# Substitutions in a minibinder against a PemK/MazF family toxin

The target was a type II toxin-antitoxin system PemK/MazF family toxin from Megasphaera.

Target sequence: MVEIGEILWLRMRFNNDPGTISKTKHPYVVIRKSELGFIEVGQLDSLQGKEYKVAFKSNHLVRCKGQSAITKDGYIQMDNCFMIDDYDELSKYSRGKLTDVLTKDIVSHYNEYQSNNEISENKTVYLPKEEVEALNDT

Starting binder sequence: DMVQIFRNNAQTFKRVVKLIAGYFGEKAEEIFQEYMEVFEEYEENVKKGNEEKQKKLVKKKEKVIKKMKKLIKKLRKLKQ

Predicted starting complex, target first:
């Protein structure tokens, strides 16, 4: 069972380009868990070559300094929704956890953004357990 | 806080309704509407300061969430 602030390394299917599967595993931060049995994760994108991205209010800067779980600075897009089935074996994809301080900041920003803004359907992904396993258990 | 829990669940409910609309759209919408009625009544009783009603509404929230979980479970069986 994964905790909020854990980083899952996953291949993902994206809705904005139908049928597109990520070629490699990417880090996803667990941001929210629901009583309905889903988690919401944020993709941690690399900041290198994209430093202008920190100017957007929808993006949350994630510095690796002080974080044992990550090696590069990045950002998370608060205007995306990656929803995954919450199941016990998800923990096998975990490669660490962010500090509580950074995690709380990310959660607070995500809750505020998602409450105040409509998230477009092409920025919403649902990945069921079966698909997580098909993409990642090879 | 509990209002934020209700709000987070409402966002998830809305997304789930869209995900399962092709299989159980009418039923999913009914359960979502029931959830929103509980949430609205909860907010009203927070404003009134009626803590006894708030506790009853949290239990009602749990029952409505259970209904949606049963529907999601049925969908997962159909996809197997």
């Amino acid at each position: 069972m994964v905790e909020i602030g854990e980083i899952l390394w996953l291949r993902m299917r994206f809705n904005n380009d139908p049928g597109t599967i990520s070629k490699t595993k990417h880090p996803y931060v667990v941001i929210r868990k629901s009583e309905l049995g889903f988690i919401e994760v944020g993709q941690l994108d690399s900041l290198q070559g994209k430093e202008y991205k920190v100017a957007f209010k929808s993006n949350h800067l994630v510095r690796c300094k002080g974080q044992s779980a990550i090696t590069k600075d990045g950002y998370i897009q608060m205007d995306n929704c990656f929803m995954i089935d919450d199941y016990d074996e998800l923990s096998k994809y975990s490669r660490g956890k962010l500090t509580d301080v950074l995690t709380k900041d990310i959660v607070s920003h995500y809750n505020e953004y998602q409450s105040n803004n409509e998230i477009s359907e092409n920025k919403t992904v649902y990945l069921p357990k079966e698909e997580v396993e098909a993409l990642n258990d090879t | 806080d509990m209002v934020q829990i209700f709000r987070n669940n409402a966002q998830t409910f809305k997304r789930v309704v869209k995900l399962i609309a092709g299989y159980f759209g009418e039923k999913a919408e009914e359960i979502f509407q029931e959830y929103m009625e509980v949430f609205e009544e909860y907010e009203e009783n927070v404003k009134k300061g009626n803590e006894e009603k708030q506790k009853k509404l949290v239990k009602k929230k749990e029952k409505v969430i259970k209904k949606m979980k049963k529907l999601i479970k049925k969908l997962r069986k159909l996809k197997q």

All structures and effects on binding described here were computed rather than measured.

## Trial 1: I65F

Binder residue I65, in helix 3, lay against target E35 and was replaced by phenylalanine. Predicted affinity fell, and the starting design remained the current lead. The variant could not be placed reliably on the target, so its contacts offered no explanation.

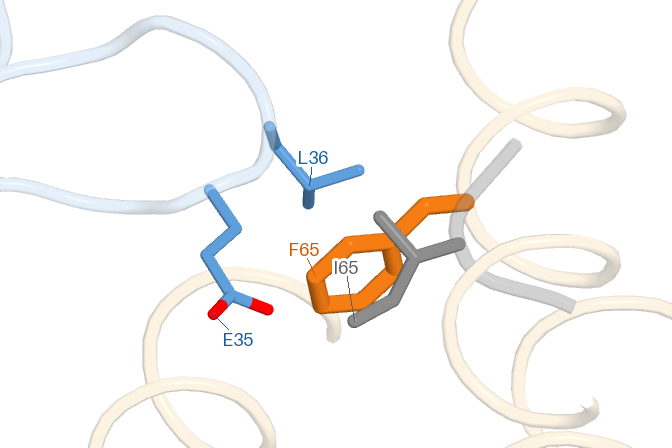
I65F beside target E35 and L36, with the old side chain in gray, the new one in orange and target residues in blue. Each close-up shows one of several predicted models, with close polar atoms joined by dashes; the text goes by what most predictions agree on, which may be fewer bonds.

## Trial 2: K53M

K53M removed a charge from a helix 3 position that had no consistent contact with the target. Predicted affinity was essentially unchanged, and the substitution was not kept. Methionine likewise found no stable partner, suggesting that this position contributed little. Elsewhere, binder L19 lost contact with target Y126.

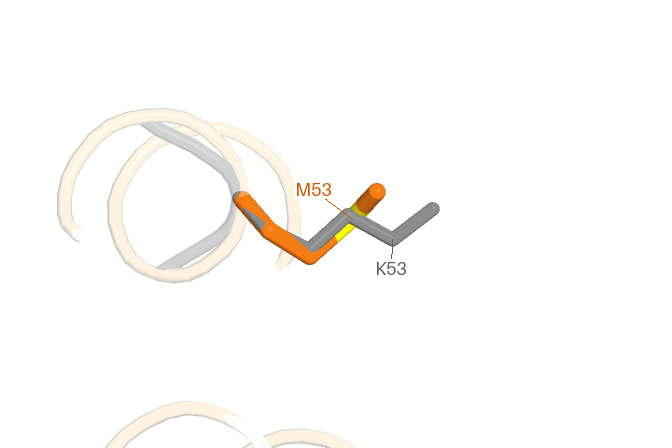
K53M, with the old binder overlaid on the new pose and no target residue near enough to draw.

## Trial 3: I5F

In helix 1, binder I5 rested against target E35. Replacing it with phenylalanine was computed to be neutral, so isoleucine stayed. The ring touched the same glutamate, and its extra hydrophobic surface apparently added little beside an acidic residue.

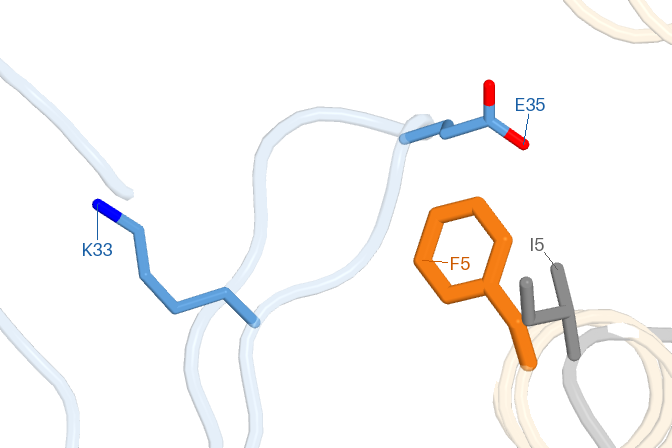
I5F with target K33 and E35.

## Trial 4: I5R

I5R put a positive charge in place of the same isoleucine next to target E35. The variant was predicted to bind about as well as the current lead and was set aside. R5 formed a salt bridge with target E35, and binder Q4 gained contact with target N111. The cost of desolvating and ordering the arginine may have offset the new attraction.

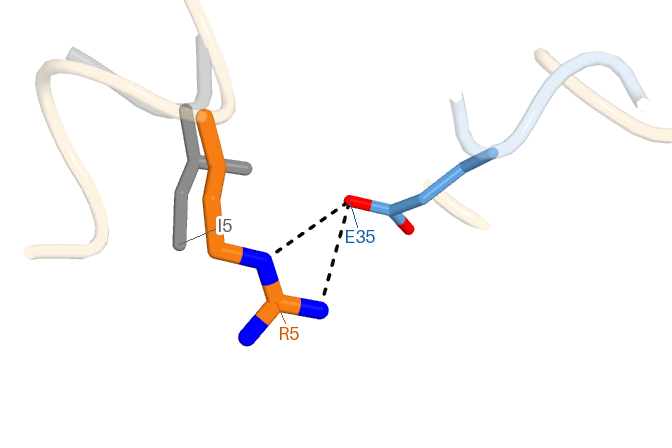
I5R with target E35.

## Trial 5: R76K

Binder R76, in helix 3, formed a salt bridge with target D85 and was changed to lysine. Predicted affinity rose sharply, and this variant became the current lead. K76 preserved the salt bridge, while binder I20 in helix 1 gained packing against target F38 and Y126. Because the charge was the same, the benefit probably came from fit: lysine's smaller end group may have let the binder settle against these aromatic residues.

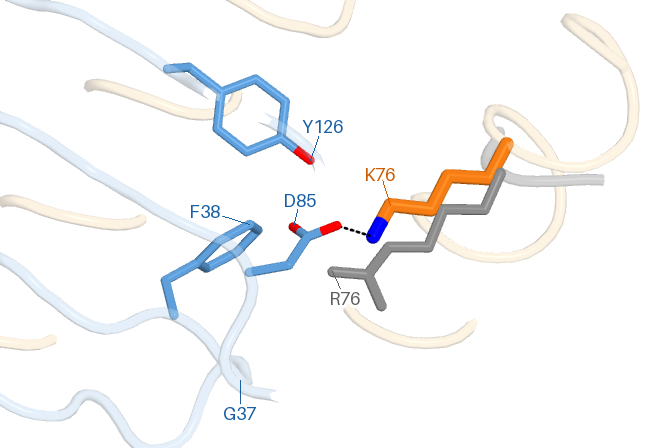
R76K with target G37, F38, D85 and Y126.

## Trial 6: K76N

K76N exchanged the newly introduced lysine, paired with target D85, for a shorter, neutral amide. The substitution was expected to reduce affinity, and lysine was retained. N76 made a hydrogen bond to target Y126 in place of the salt bridge, and binder Q11 shifted from target Q114 toward R32 and S115. The new bonds probably did not compensate for the lost charge pair.

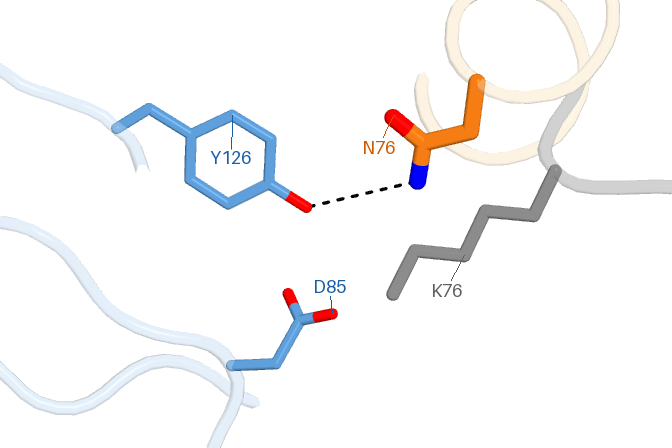
K76N with target D85 and Y126.

## Trial 7: Q4A

Near the start of helix 1, binder Q4 touched target N111. Truncating it to alanine was computed to be unfavorable, and glutamine stayed. A4 had no persistent target contact. Although some contacts formed elsewhere, binder Q11 lost target Q114 and binder I20 lost target F38, suggesting that the glutamine helped position the whole helix.

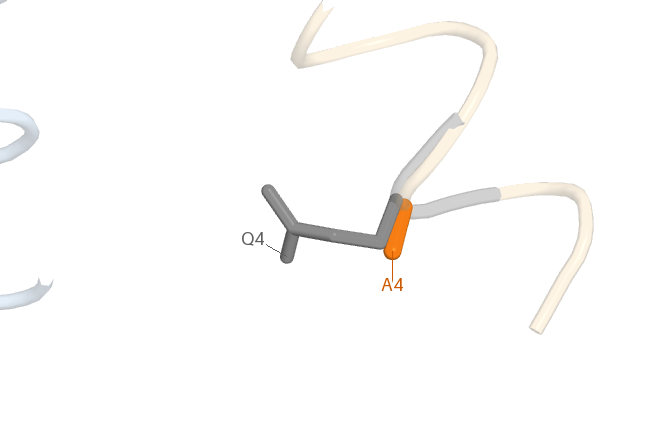
Q4A, with the old binder superimposed on the new pose and no target residue close enough to show.

## Trial 8: F13L

Binder F13, in helix 1, packed against target L36 and was replaced by leucine. The variant was predicted to bind worse and was dropped. L13 still reached target L36, but binder N9 lost its packing and backbone hydrogen bond with target E35, and binder T12 lost target S34. The larger ring may have supported the fit of its neighbors along this loop.

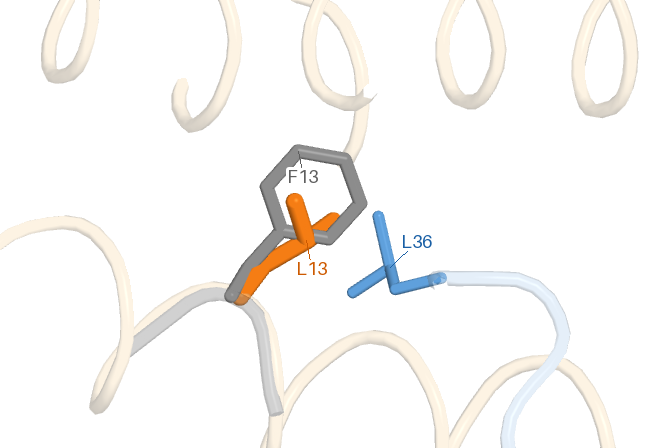
F13L with target L36.

## Trial 9: K18N

K18N altered a helix 1 lysine that only grazed target E118 and E121. Predicted affinity held steady, and the current lead was unchanged. N18 remained marginally in touch with target E121, while binder N9 lost packing against target E35. The lysine's charge seemed to contribute little at this edge of the interface.

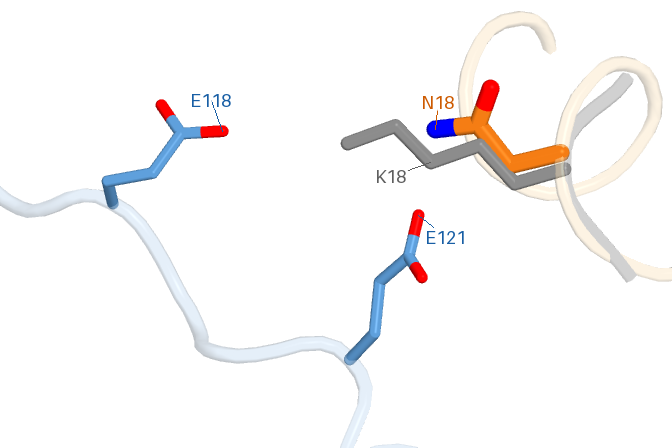
K18N with target E118 and E121.

## Trial 10: L19Q

Binder L19, in helix 1, contacted target T124 and was changed to glutamine. This substitution was expected to enhance affinity, making L19Q/R76K the current lead. Q19 lay against both T124 and Y126 of the target. Binder Q4 gained a hydrogen bond to target N111 and binder V16 reached target M83, although some packing was lost, including that of binder I20 with target F38. A polar side chain may have suited these hydroxyl-bearing neighbors, though no hydrogen bond from Q19 to the target was seen.

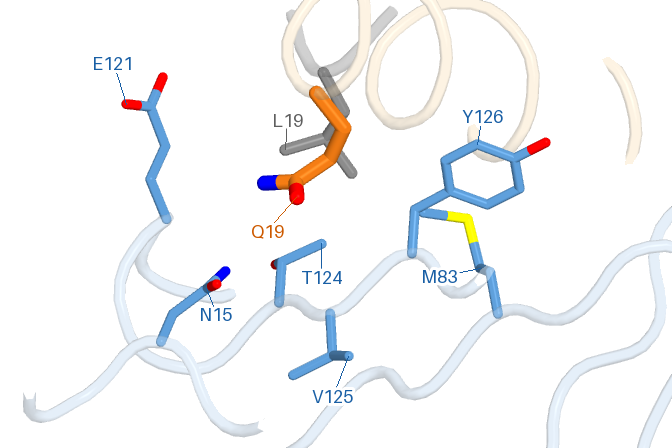
L19Q with target M83, T124, Y126 and nearby residues.

## Trial 11: Q19N

Q19N shortened the binder glutamine lying against target T124 and Y126 by one methylene. Predicted affinity fell steeply, and glutamine was kept. N19 touched only target T124. Farther along the helix, binder Q4 lost target N111, and binder N8 lost its hydrogen bond to target R32. An amide held so near the backbone may have fitted poorly, and asparagine's low helix propensity could have added to the cost.

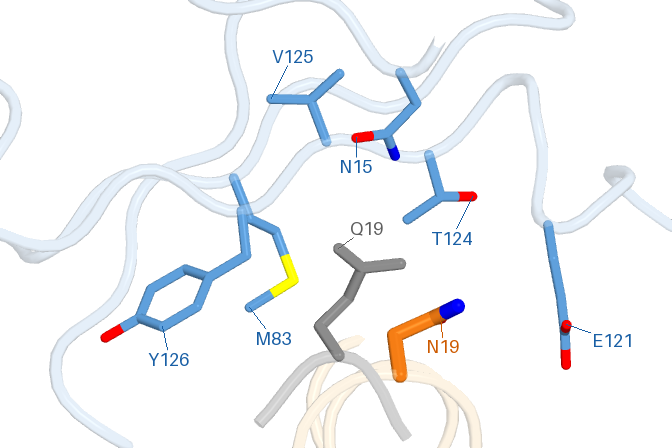
Q19N with target T124, V125, Y126 and their surroundings.

## Trial 12: T12V

In helix 1, binder T12 sat against target S34, L36 and F38. Substituting valine, which has a methyl in place of the hydroxyl, left predicted affinity about the same and was not carried forward. V12 kept the same partners, and binder K76 gained packing against target Y126. The small, branched shape probably mattered more than the hydroxyl.

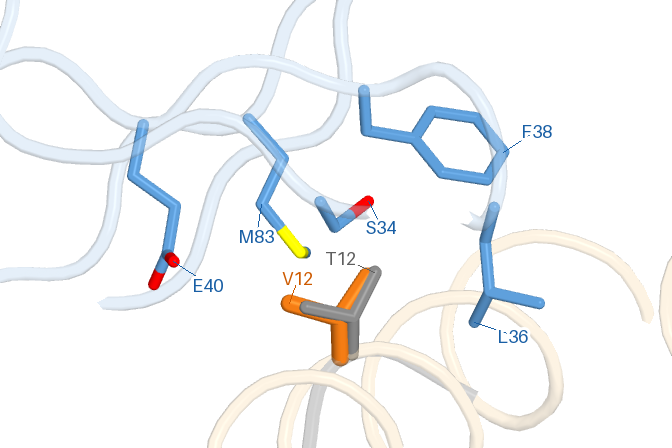
T12V with target S34, L36, F38, E40 and M83.

## Trial 13: Q19I

Q19I placed a branched hydrophobic residue where the binder's glutamine met target T124 and Y126. The change was computed to be unfavorable and was discarded. I19 made only glancing contact with either residue, while binder I65 regained target E35. As with leucine, an aliphatic side chain appeared less suited to this site than glutamine.

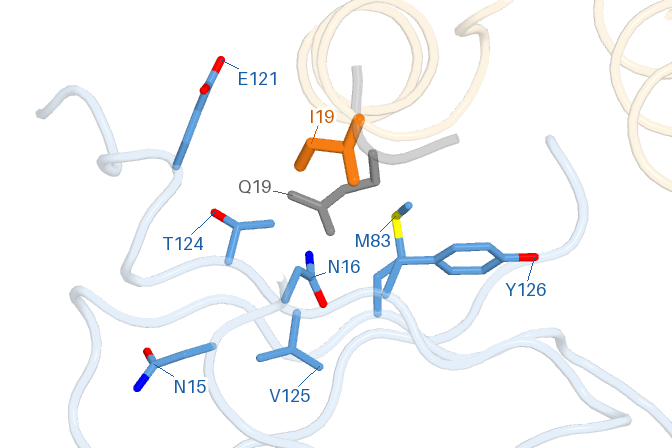
Q19I with target residues including N15, M83, T124 and Y126.

## Trial 14: R15F

Binder R15, in helix 1, formed a salt bridge with target E40, hydrogen-bonded to target Q114 and packed against target C81 and M83, while lying near the like charge of target R32. With phenylalanine there, the design was predicted to bind worse, so arginine stayed. F15 contacted target M83, T124 and Y126, but the polar interactions disappeared, and binder Q11, V16 and Q19 also lost contacts. These losses apparently outweighed any relief of charge repulsion.

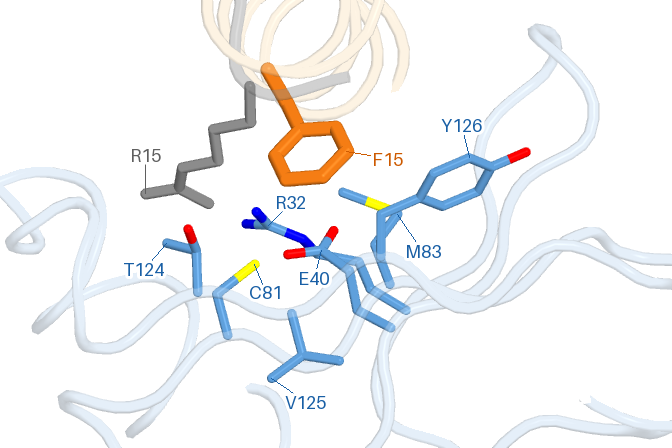
R15F with target R32, E40, C81, M83, T124, V125 and Y126.

## Trial 15: V16I

V16I enlarged a helix 1 valine that rested on target F38 and M83. No appreciable change in affinity was predicted, and valine was retained. I16 kept both partners and also reached target Y126. This hydrophobic patch seemed to have room for the extra carbon without rewarding it.

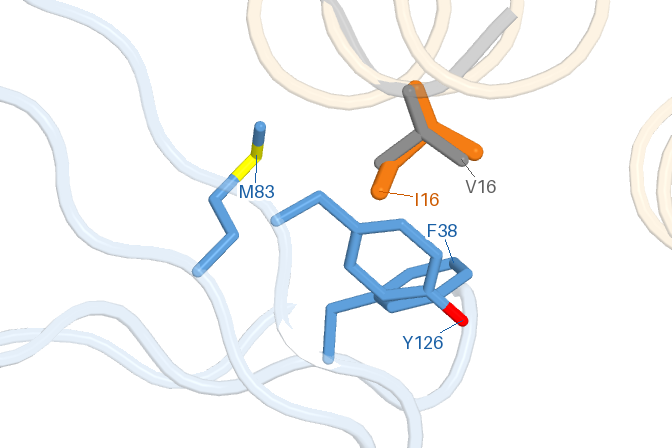
V16I with target F38, M83 and Y126.

## Trial 16: N8F

Binder N8, in helix 1, both packed against and hydrogen-bonded to target R32. Its replacement by phenylalanine was expected to reduce affinity and was not adopted. F8 touched target R32 and N111 but could not make the hydrogen bond, and binder Q4 lost its interactions with target N111. The ring may have displaced that glutamine, trading polar bonds for less useful packing.

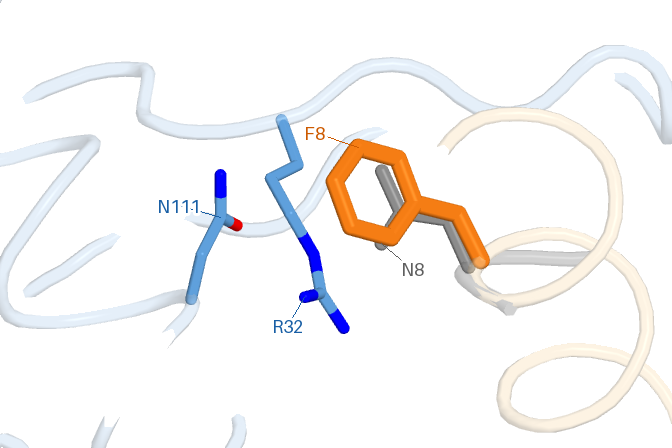
N8F with target R32 and N111.

## Trial 17: Q19S

Q19S introduced a small hydroxyl side chain in place of the binder glutamine contacting target T124 and Y126. Predicted affinity stayed about level, and the current lead stood. S19 touched only target Y126, so neither length nor contact with target T124 appeared essential. Polarity may explain why serine matched glutamine, but not the large penalty for asparagine, which more likely reflected that residue's geometry.

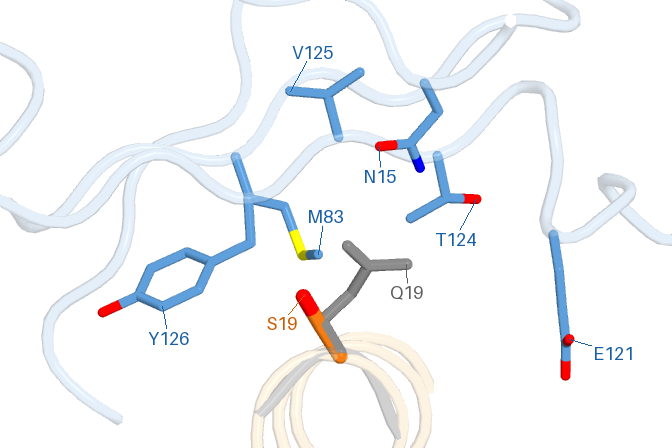
Q19S with target E121, T124, Y126 and adjacent residues.

## Final design

The best design was L19Q/R76K. It was predicted to bind far better than the starting design, and its interface was modelled with confidence.

Final binder sequence: DMVQIFRNNAQTFKRVVKQIAGYFGEKAEEIFQEYMEVFEEYEENVKKGNEEKQKKLVKKKEKVIKKMKKLIKKLKKLKQ

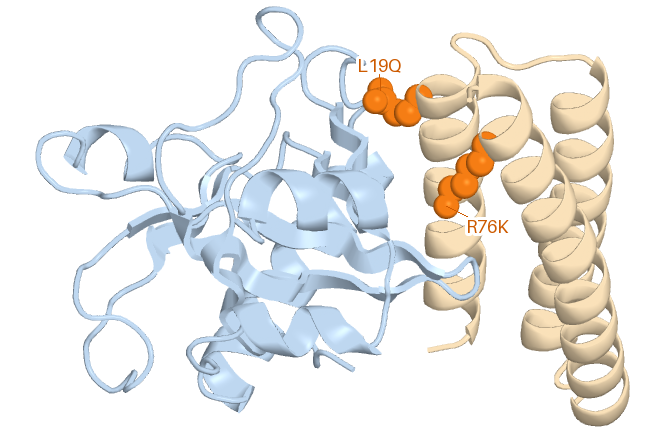
The whole final complex, with the target in pale blue, the binder in pale orange and the L19Q/R76K side chains as orange spheres.

## What the predictions favored

The modelled interface centered on target L36, F38, M83 and Y126, covered by binder T12, F13, V16 and I20 from helix 1 and I65, M68, K69 and I72 from helix 3. The predictions favored phenylalanine over leucine at binder position 13 and isoleucine over phenylalanine at 65, although the latter comparison lacked a reliable structure. Positions 12 and 16 accepted similar β-branched residues.

Around this center, the predictions favored specific polar partners: binder Q4 for target N111, binder N8 for target R32, binder R15 for target E40 and Q114, and binder K76 for target D85. Lysine was strongly preferred to arginine at 76 despite their shared charge. Binder position 19, beside target Y126, did best with glutamine or serine.

Extra contacts alone did not raise predicted affinity, as binder positions 5 and 16 showed, and the substitutions at 18 and 53 were computed to be neutral. On these predictions, the binder residues to avoid were phenylalanine at the polar positions 8 and 15, alanine at 4, a short neutral residue at 76, and leucine, isoleucine or especially asparagine at 19.